Designing a minibinder against a HicA family toxin

A protein surface that mixes nonpolar side chains with charged and polar ones poses a chemical problem: a binder must cover the former without stripping water from the latter and leaving them unpaired. One such surface, made of strands, loops and part of a helix, lies on a type II toxin-antitoxin system HicA family toxin from Candidatus Daviesbacteria.

Target sequence: MPKIYTPKQVLSKFKKLGFVEDRQSGSHKILFHPQTQARAVIPVHIKELPKGTFAAILRESKITKKEFERV

Starting binder, 93 residues: MENSVENLPARRVARQVMRRRGMGMMPEELQNIFVNLFVSALLRGVRTFEDQARLYREVFPNAEDFIVRYFFRVSQEFREDVREGRGPRRRRQ

Here is the predicted structure of the unmutated complex.
Amino acid sequence: MPKIYTPKQVLSKFKKLGFVEDRQSGSHKILFHPQTQARAVIPVHIKELPKGTFAAILRESKITKKEFERV
Amino acid sequence: MENSVENLPARRVARQVMRRRGMGMMPEELQNIFVNLFVSALLRGVRTFEDQARLYREVFPNAEDFIVRYFFRVSQEFREDVREGRGPRRRRQ
Repeated sequence: MPKIYTPKQVLSKFKKLGFVEDRQSGSHKILFHPQTQARAVIPVHIKELPKGTFAAILRESKITKKEFERV
Repeated sequence: MENSVENLPARRVARQVMRRRGMGMMPEELQNIFVNLFVSALLRGVRTFEDQARLYREVFPNAEDFIVRYFFRVSQEFREDVREGRGPRRRRQ
């Protein structure tokens, strides 16, 4: 399993987790989960997400790595 | 009542609108909640943001305004599609 994810992979998995794309703000796509109200801000002008950036995305969106990898 | 057989065409239109918005990938249970919300709003004649917000908050009581506003816009798109013959009428050839 890859430990490094692309923005496309993260967006796809977050949509499977119930997140909805609200809009794009510059170099970031802004998503929210309608049930939990969690937000996710995902950079999209980068080939691969740095590990720290990916960890921050999971933390802000309240998604565990286990939940993310399960979809 | 919202899930009756007479509402099947409207439910189909709701799912189509949701797919255009990328919501077709979400868990089926969550998809059904939104389909029920859109169809309920249609059947009850809900047209204003305030009434849609009240309906939305029956399901998600602490929903922030920006979320309710997003789904108010989706609901408007849904109502337009139903009115334009994508709803309970037969599919045009």

All structures and binding outcomes described here were computed, and none was measured.

At the start, F66, I67, Y70 and F71 in the binder's fourth helix surrounded the target's F32. Binder loop residues M23, M25 and M26 lay against the target's V20, K15, K16 and G18, while the backbone of binder N62 and E64 hydrogen-bonded to target Q37. Each design was made from, and compared with, the best one so far, called the reference.

1. Together, F34T, A63L and F71I were predicted to diminish binding greatly. Binder F34 and F71 had both rested on target P34, with F71 also meeting F32, while A63 grazed target Q37. The variant could not be placed reliably on the target. Removing aromatic rings may have uncovered this nonpolar patch, but the individual effects were not separated.

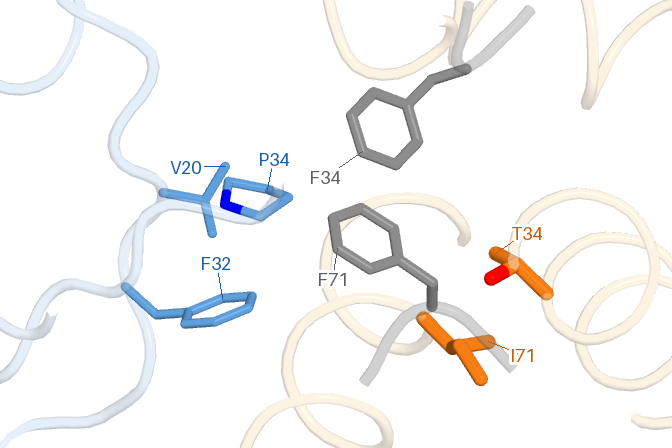
Binder F71I and F34T near target V20, F32 and P34, with old side chains in gray, new ones in orange and target residues in blue. In every panel, a dashed line is a polar contact in that particular model; the text goes by what most predictions agree on, which may be fewer bonds.

2. With L30E, F66E and I67F, the modelled interface deteriorated severely, leaving no credible binding arrangement. Binder L30 had contacted target Q35, F66 had lain against target F32 and R39, and I67 against F32 and Q37. Charges replacing hydrophobic side chains, or a bulkier ring at 67, could each have disturbed the fit.

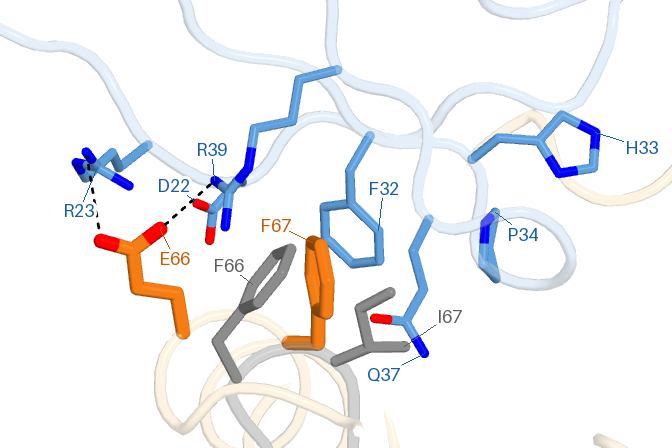
Binder I67F and F66E beside target D22, F32, Q37 and R39.

3. The design carrying M26E, L30F and F66M was predicted to bind far more weakly. The original side chains had covered target G18, Q35, and F32 with R39, respectively, and no dependable complex emerged without them. Methionine is hydrophobic but lacks the flat face of F66, one possible cause among several.

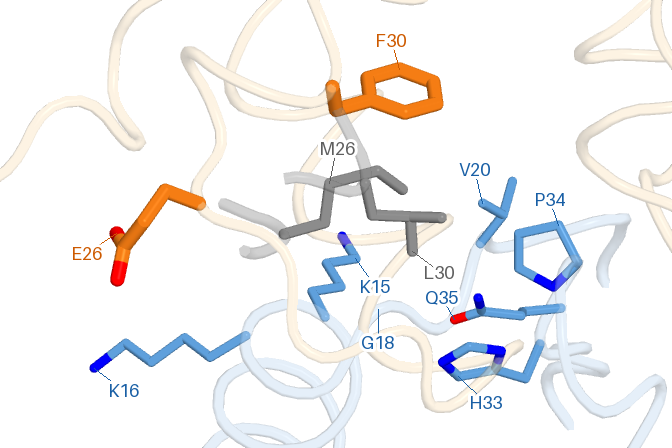
Binder M26E and L30F near target G18, P34 and Q35, with the variant laid onto the earlier design's pose.

4. Y56L alone was predicted to diminish binding sharply, and the binder's placement became uncertain. Y56, in the binder's third helix, had only brushed target P34, so its contacts did not explain the loss. The ring may have supported the binder's own fold.

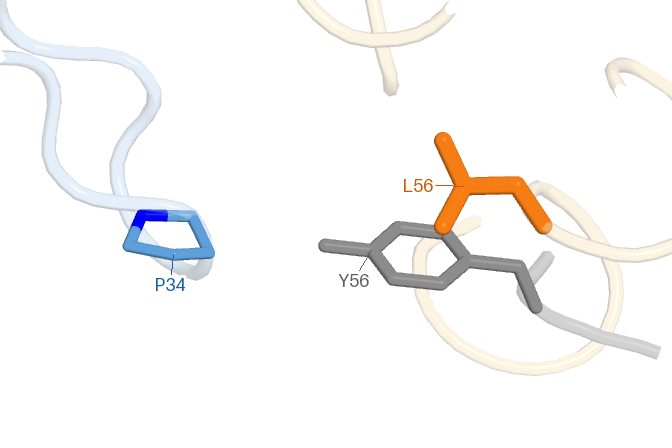
Binder Y56L near target P34.

5. Combining M25E, P27S and P88A made the modelled interface deteriorate. The binder shifted: position 25 left target K15 and K16 for a faint contact with R39, and S27 hydrogen-bonded to target D22, whereas P27 had skimmed K16, L17 and G18. Position 88 stayed off the interface. Binder F71 also lost target F32, a loss the new hydrogen bonding apparently did not offset.

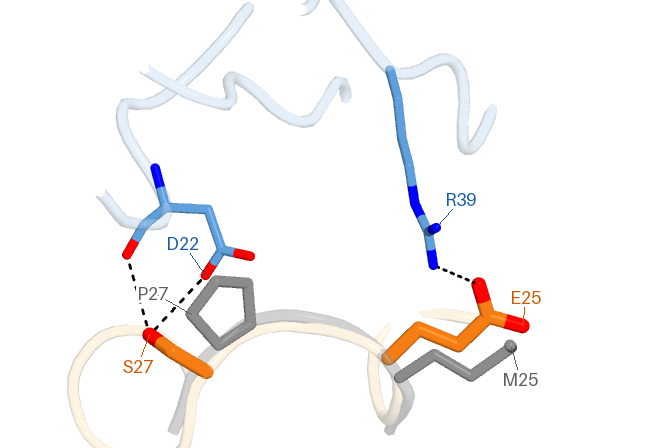
Binder M25E and P27S with target D22 and R39, the old binder laid onto the new pose.

6. F66W was predicted to boost binding, and this design became the reference. Tryptophan met the same target residues as phenylalanine, F32 and R39. Its larger ring system probably covered them more fully, and it is well suited to lying against both an aromatic ring and arginine's flat, positive end.

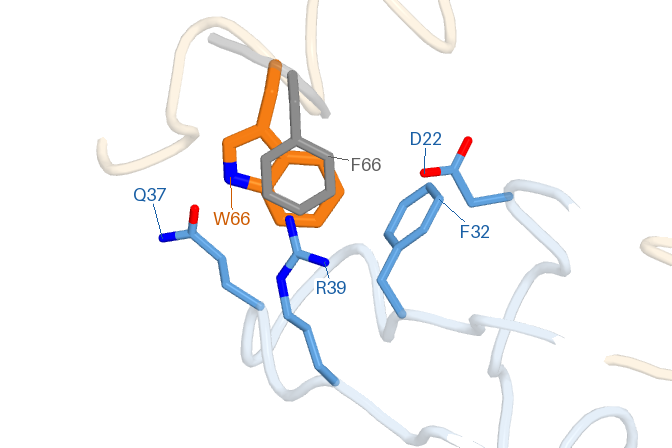
Binder F66W among target D22, F32, Q37 and R39.

7. When M25E, E64Q and S75Y were added, the modelled interface improved, and all three were carried forward. Binder Q64 kept the backbone hydrogen bond to target Q37 and added one through its side chain, whose amide can donate as well as accept. E25 stayed against target K15 and K16 but lost methionine's contact with S12. Position 75 remained away from the target. The new bond was a plausible contributor, though it was not isolated.

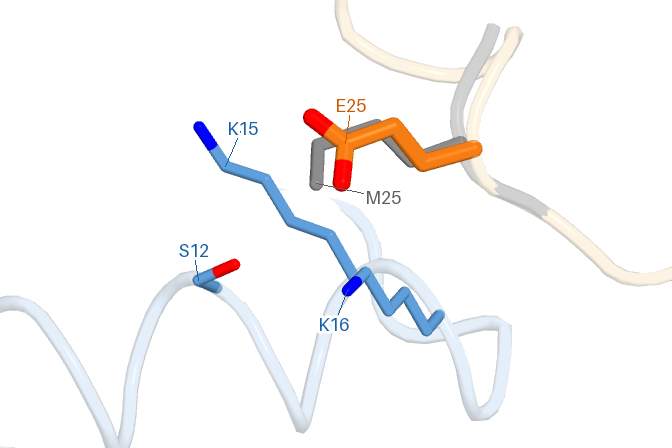
Binder M25E beside target S12, K15 and K16.

8. P27S, E29L and Q64S gave a design predicted to bind much more weakly, with no trustworthy placement. Binder P27 had lightly touched target K16, L17 and G18, and E29 had made no lasting contact. Serine may have loosened the loop at 27 or been too short at 64 to reach target Q37 as glutamine had.

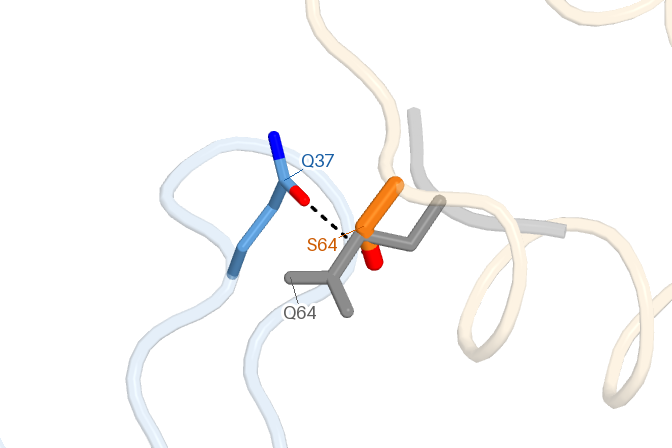
Binder Q64S next to target Q37.

9. The modelled interface deteriorated markedly with P27I, L30Q and N62Q. Binder I27 lost proline's light contacts, Q30 no longer grazed target P34, and E25 came away from target K16. Q62 kept the backbone bond to target Q37, and binder Q64 settled closer against that residue. As in designs 5 and 8, replacing P27 may have cost the loop its shape.

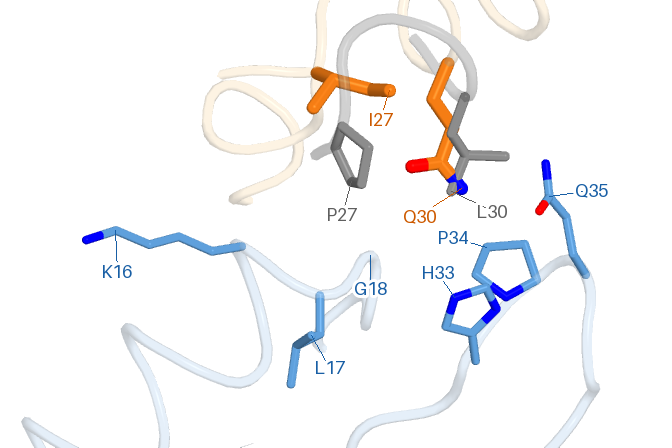
Binder L30Q and P27I near target K16, L17, G18, P34 and Q35.

10. On its own, F34Q was predicted to diminish binding. Phenylalanine in the binder's second helix had sat firmly against target P34, which glutamine hardly reached, and binder E25 lost target K15. Aromatic rings stack well on proline, which may explain why a polar side chain served less well here and in design 1.

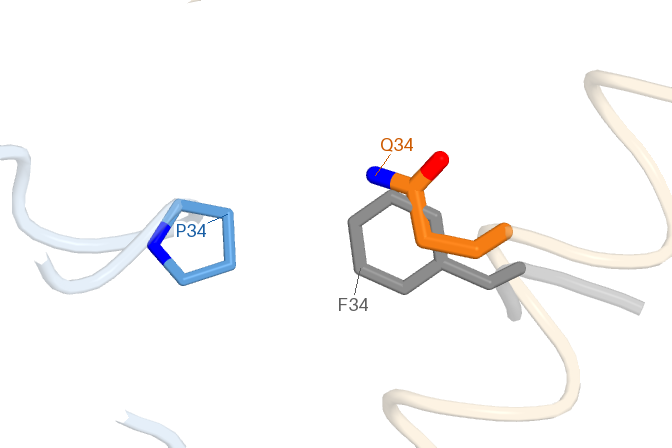
Binder F34Q facing target P34.

11. The design with Q52F and V68I was predicted to bind more tightly and became the reference. Neither position, in the binder's third and fourth helices, contacted the target consistently before or after, although binder P27 now rested against target L17. The effect was presumably indirect, perhaps through better packing within the binder.

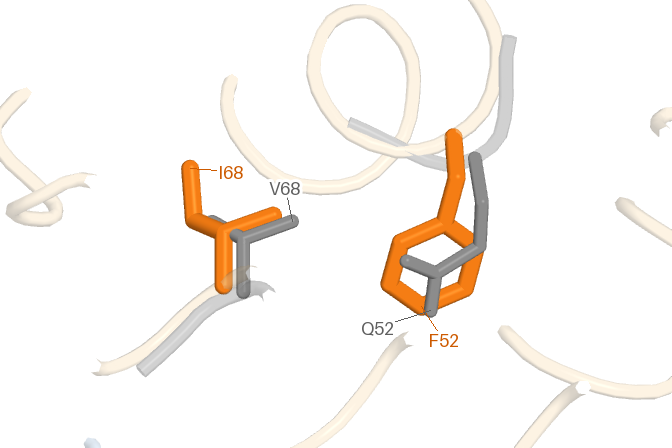
Binder Q52F and V68I, with no target residue close enough to be drawn.

12. L8R, Q16R and R79L left predicted binding essentially unchanged and were not kept. These positions, in the binder's first and fourth helices, had no persistent target contact with either set of side chains, consistent with the lack of effect.

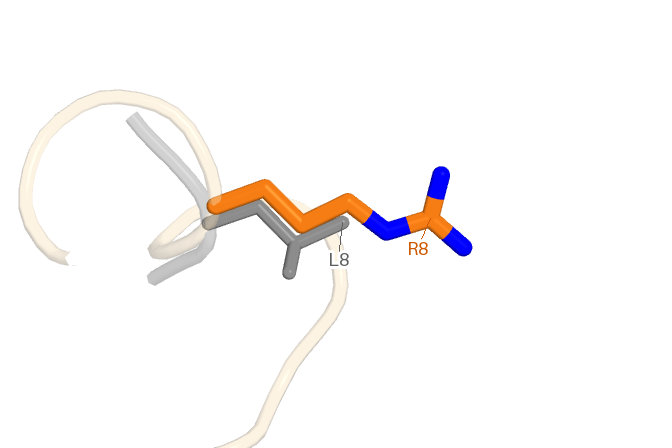
Binder L8R, with no target residue close enough to be drawn.

13. W66E was predicted to diminish binding drastically. Glutamate formed a salt bridge with target R23, but gave up tryptophan's contacts with F32 and R39 and brought negative charge close to target D22. Binder M26 and F71 gained contacts, while M23 lost target V20, and hydrogen bonds from binder Q64 to Q37 and Y70 to the E21 backbone disappeared. The salt bridge seemingly could not repay the lost ring and likely repulsion.

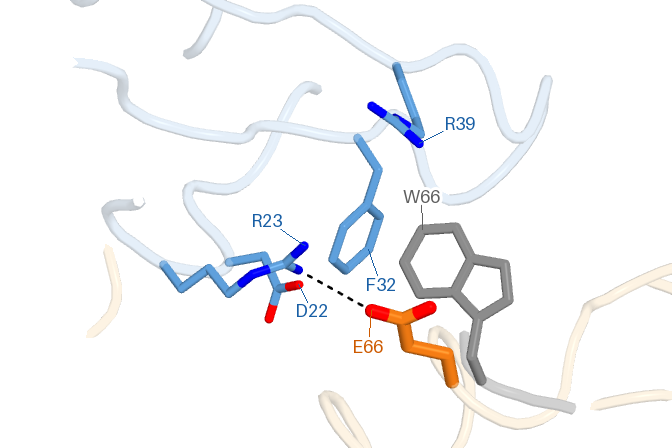
Binder W66E among target D22, R23, F32 and R39.

14. Pairing Q64S with W66T caused a large deterioration of the modelled interface. Binder S64 retained only the backbone bond to target Q37, and T66 merely grazed target D22 instead of covering F32 and R39. Binder F71 took up contact with target V20 as M23 lost it. Both new side chains were probably too short to replace the old contacts.

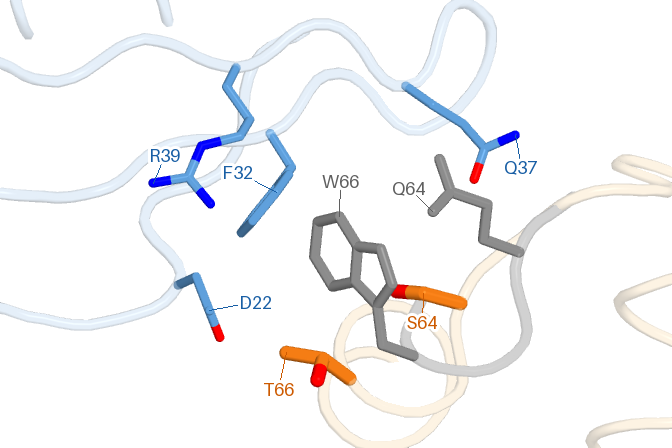
Binder Q64S and W66T near target D22, F32, Q37 and R39.

15. With G22Q, the design was predicted to bind about as tightly as the reference, which was retained. The binder's loop glycine had scarcely reached target K15, whereas glutamine lay against it and formed a hydrogen bond. A bond to an exposed lysine may add little, because water already satisfies both partners.

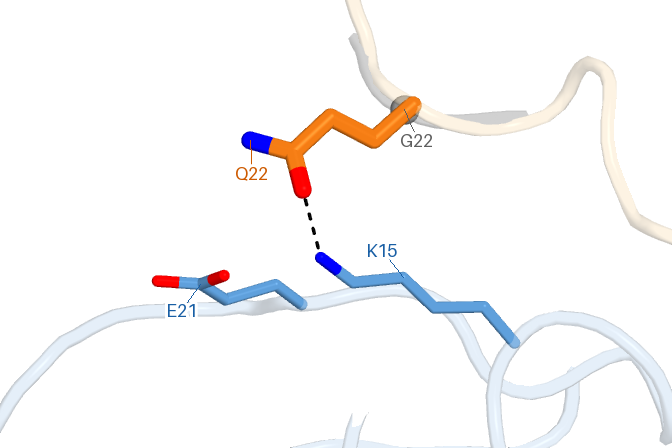
Binder G22Q near target K15 and E21.

16. A63L, Q64R and I67R were together predicted to weaken binding greatly, and no convincing complex was obtained. All three binder positions had touched target Q37, and I67 had also met F32. The arginines may have put charge against a nonpolar patch and too near target R39. A63L, shared with design 1, could also have contributed.

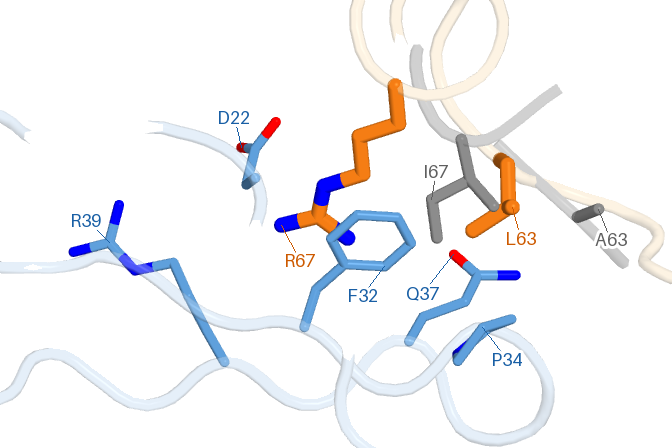
Binder I67R and A63L near target F32, P34, Q37 and R39.

17. E25A made no appreciable difference to the modelled interface and was not adopted. Alanine in this binder loop still contacted target K15 and K16, suggesting that glutamate's charge had contributed little despite the neighbouring lysines.

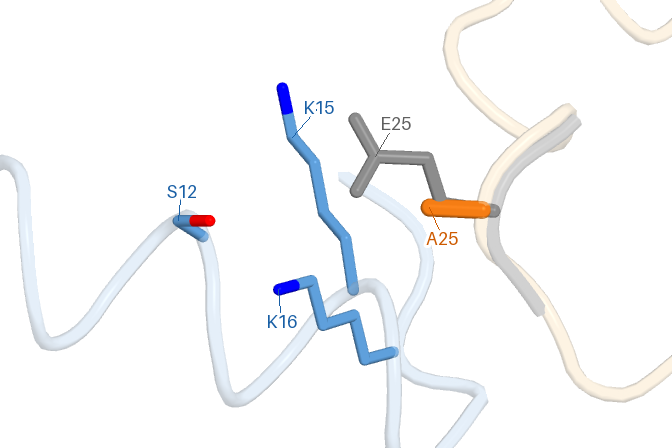
Binder E25A beside target S12, K15 and K16.

The best design overall was design 11, carrying M25E, Q52F, E64Q, F66W, V68I and S75Y. It was predicted to bind far more tightly than the starting binder, with a confidently modelled interface.

Final sequence: MENSVENLPARRVARQVMRRRGMGEMPEELQNIFVNLFVSALLRGVRTFEDFARLYREVFPNAQDWIIRYFFRVYQEFREDVREGRGPRRRRQ

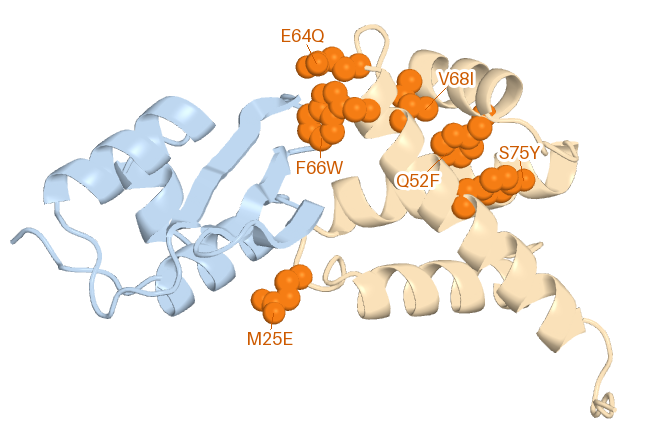
The final complex, with the target in pale blue, the binder in pale orange and side chains that differ from the start as orange spheres.

For this target, the predictions favored a hydrophobic, largely aromatic cover over F32, P34 and V20, supplied by binder F34, W66, I67, Y70 and F71, with M23 alongside. The clearest preferences were for a large aromatic at binder position 66, ideally tryptophan against target F32 and R39, and for keeping the rings of F34 and Y56. At the edge, the favored design held target Q37 through the backbone of binder N62 and Q64 and the Q64 amide, and Y70 bonded to the target's E21 backbone. Binder M26 and P27 covered target G18 and L17, and F60 met Q35.

The predictions argued against acidic or small side chains at binder position 66 and, less certainly because those substitutions came in groups, against replacing P27, L30, Q64 or I67. Extra polar interactions aimed at target K15 and K16 brought no evident gain, whereas positions away from the interface, such as binder 52 and 68, appeared worth exploring.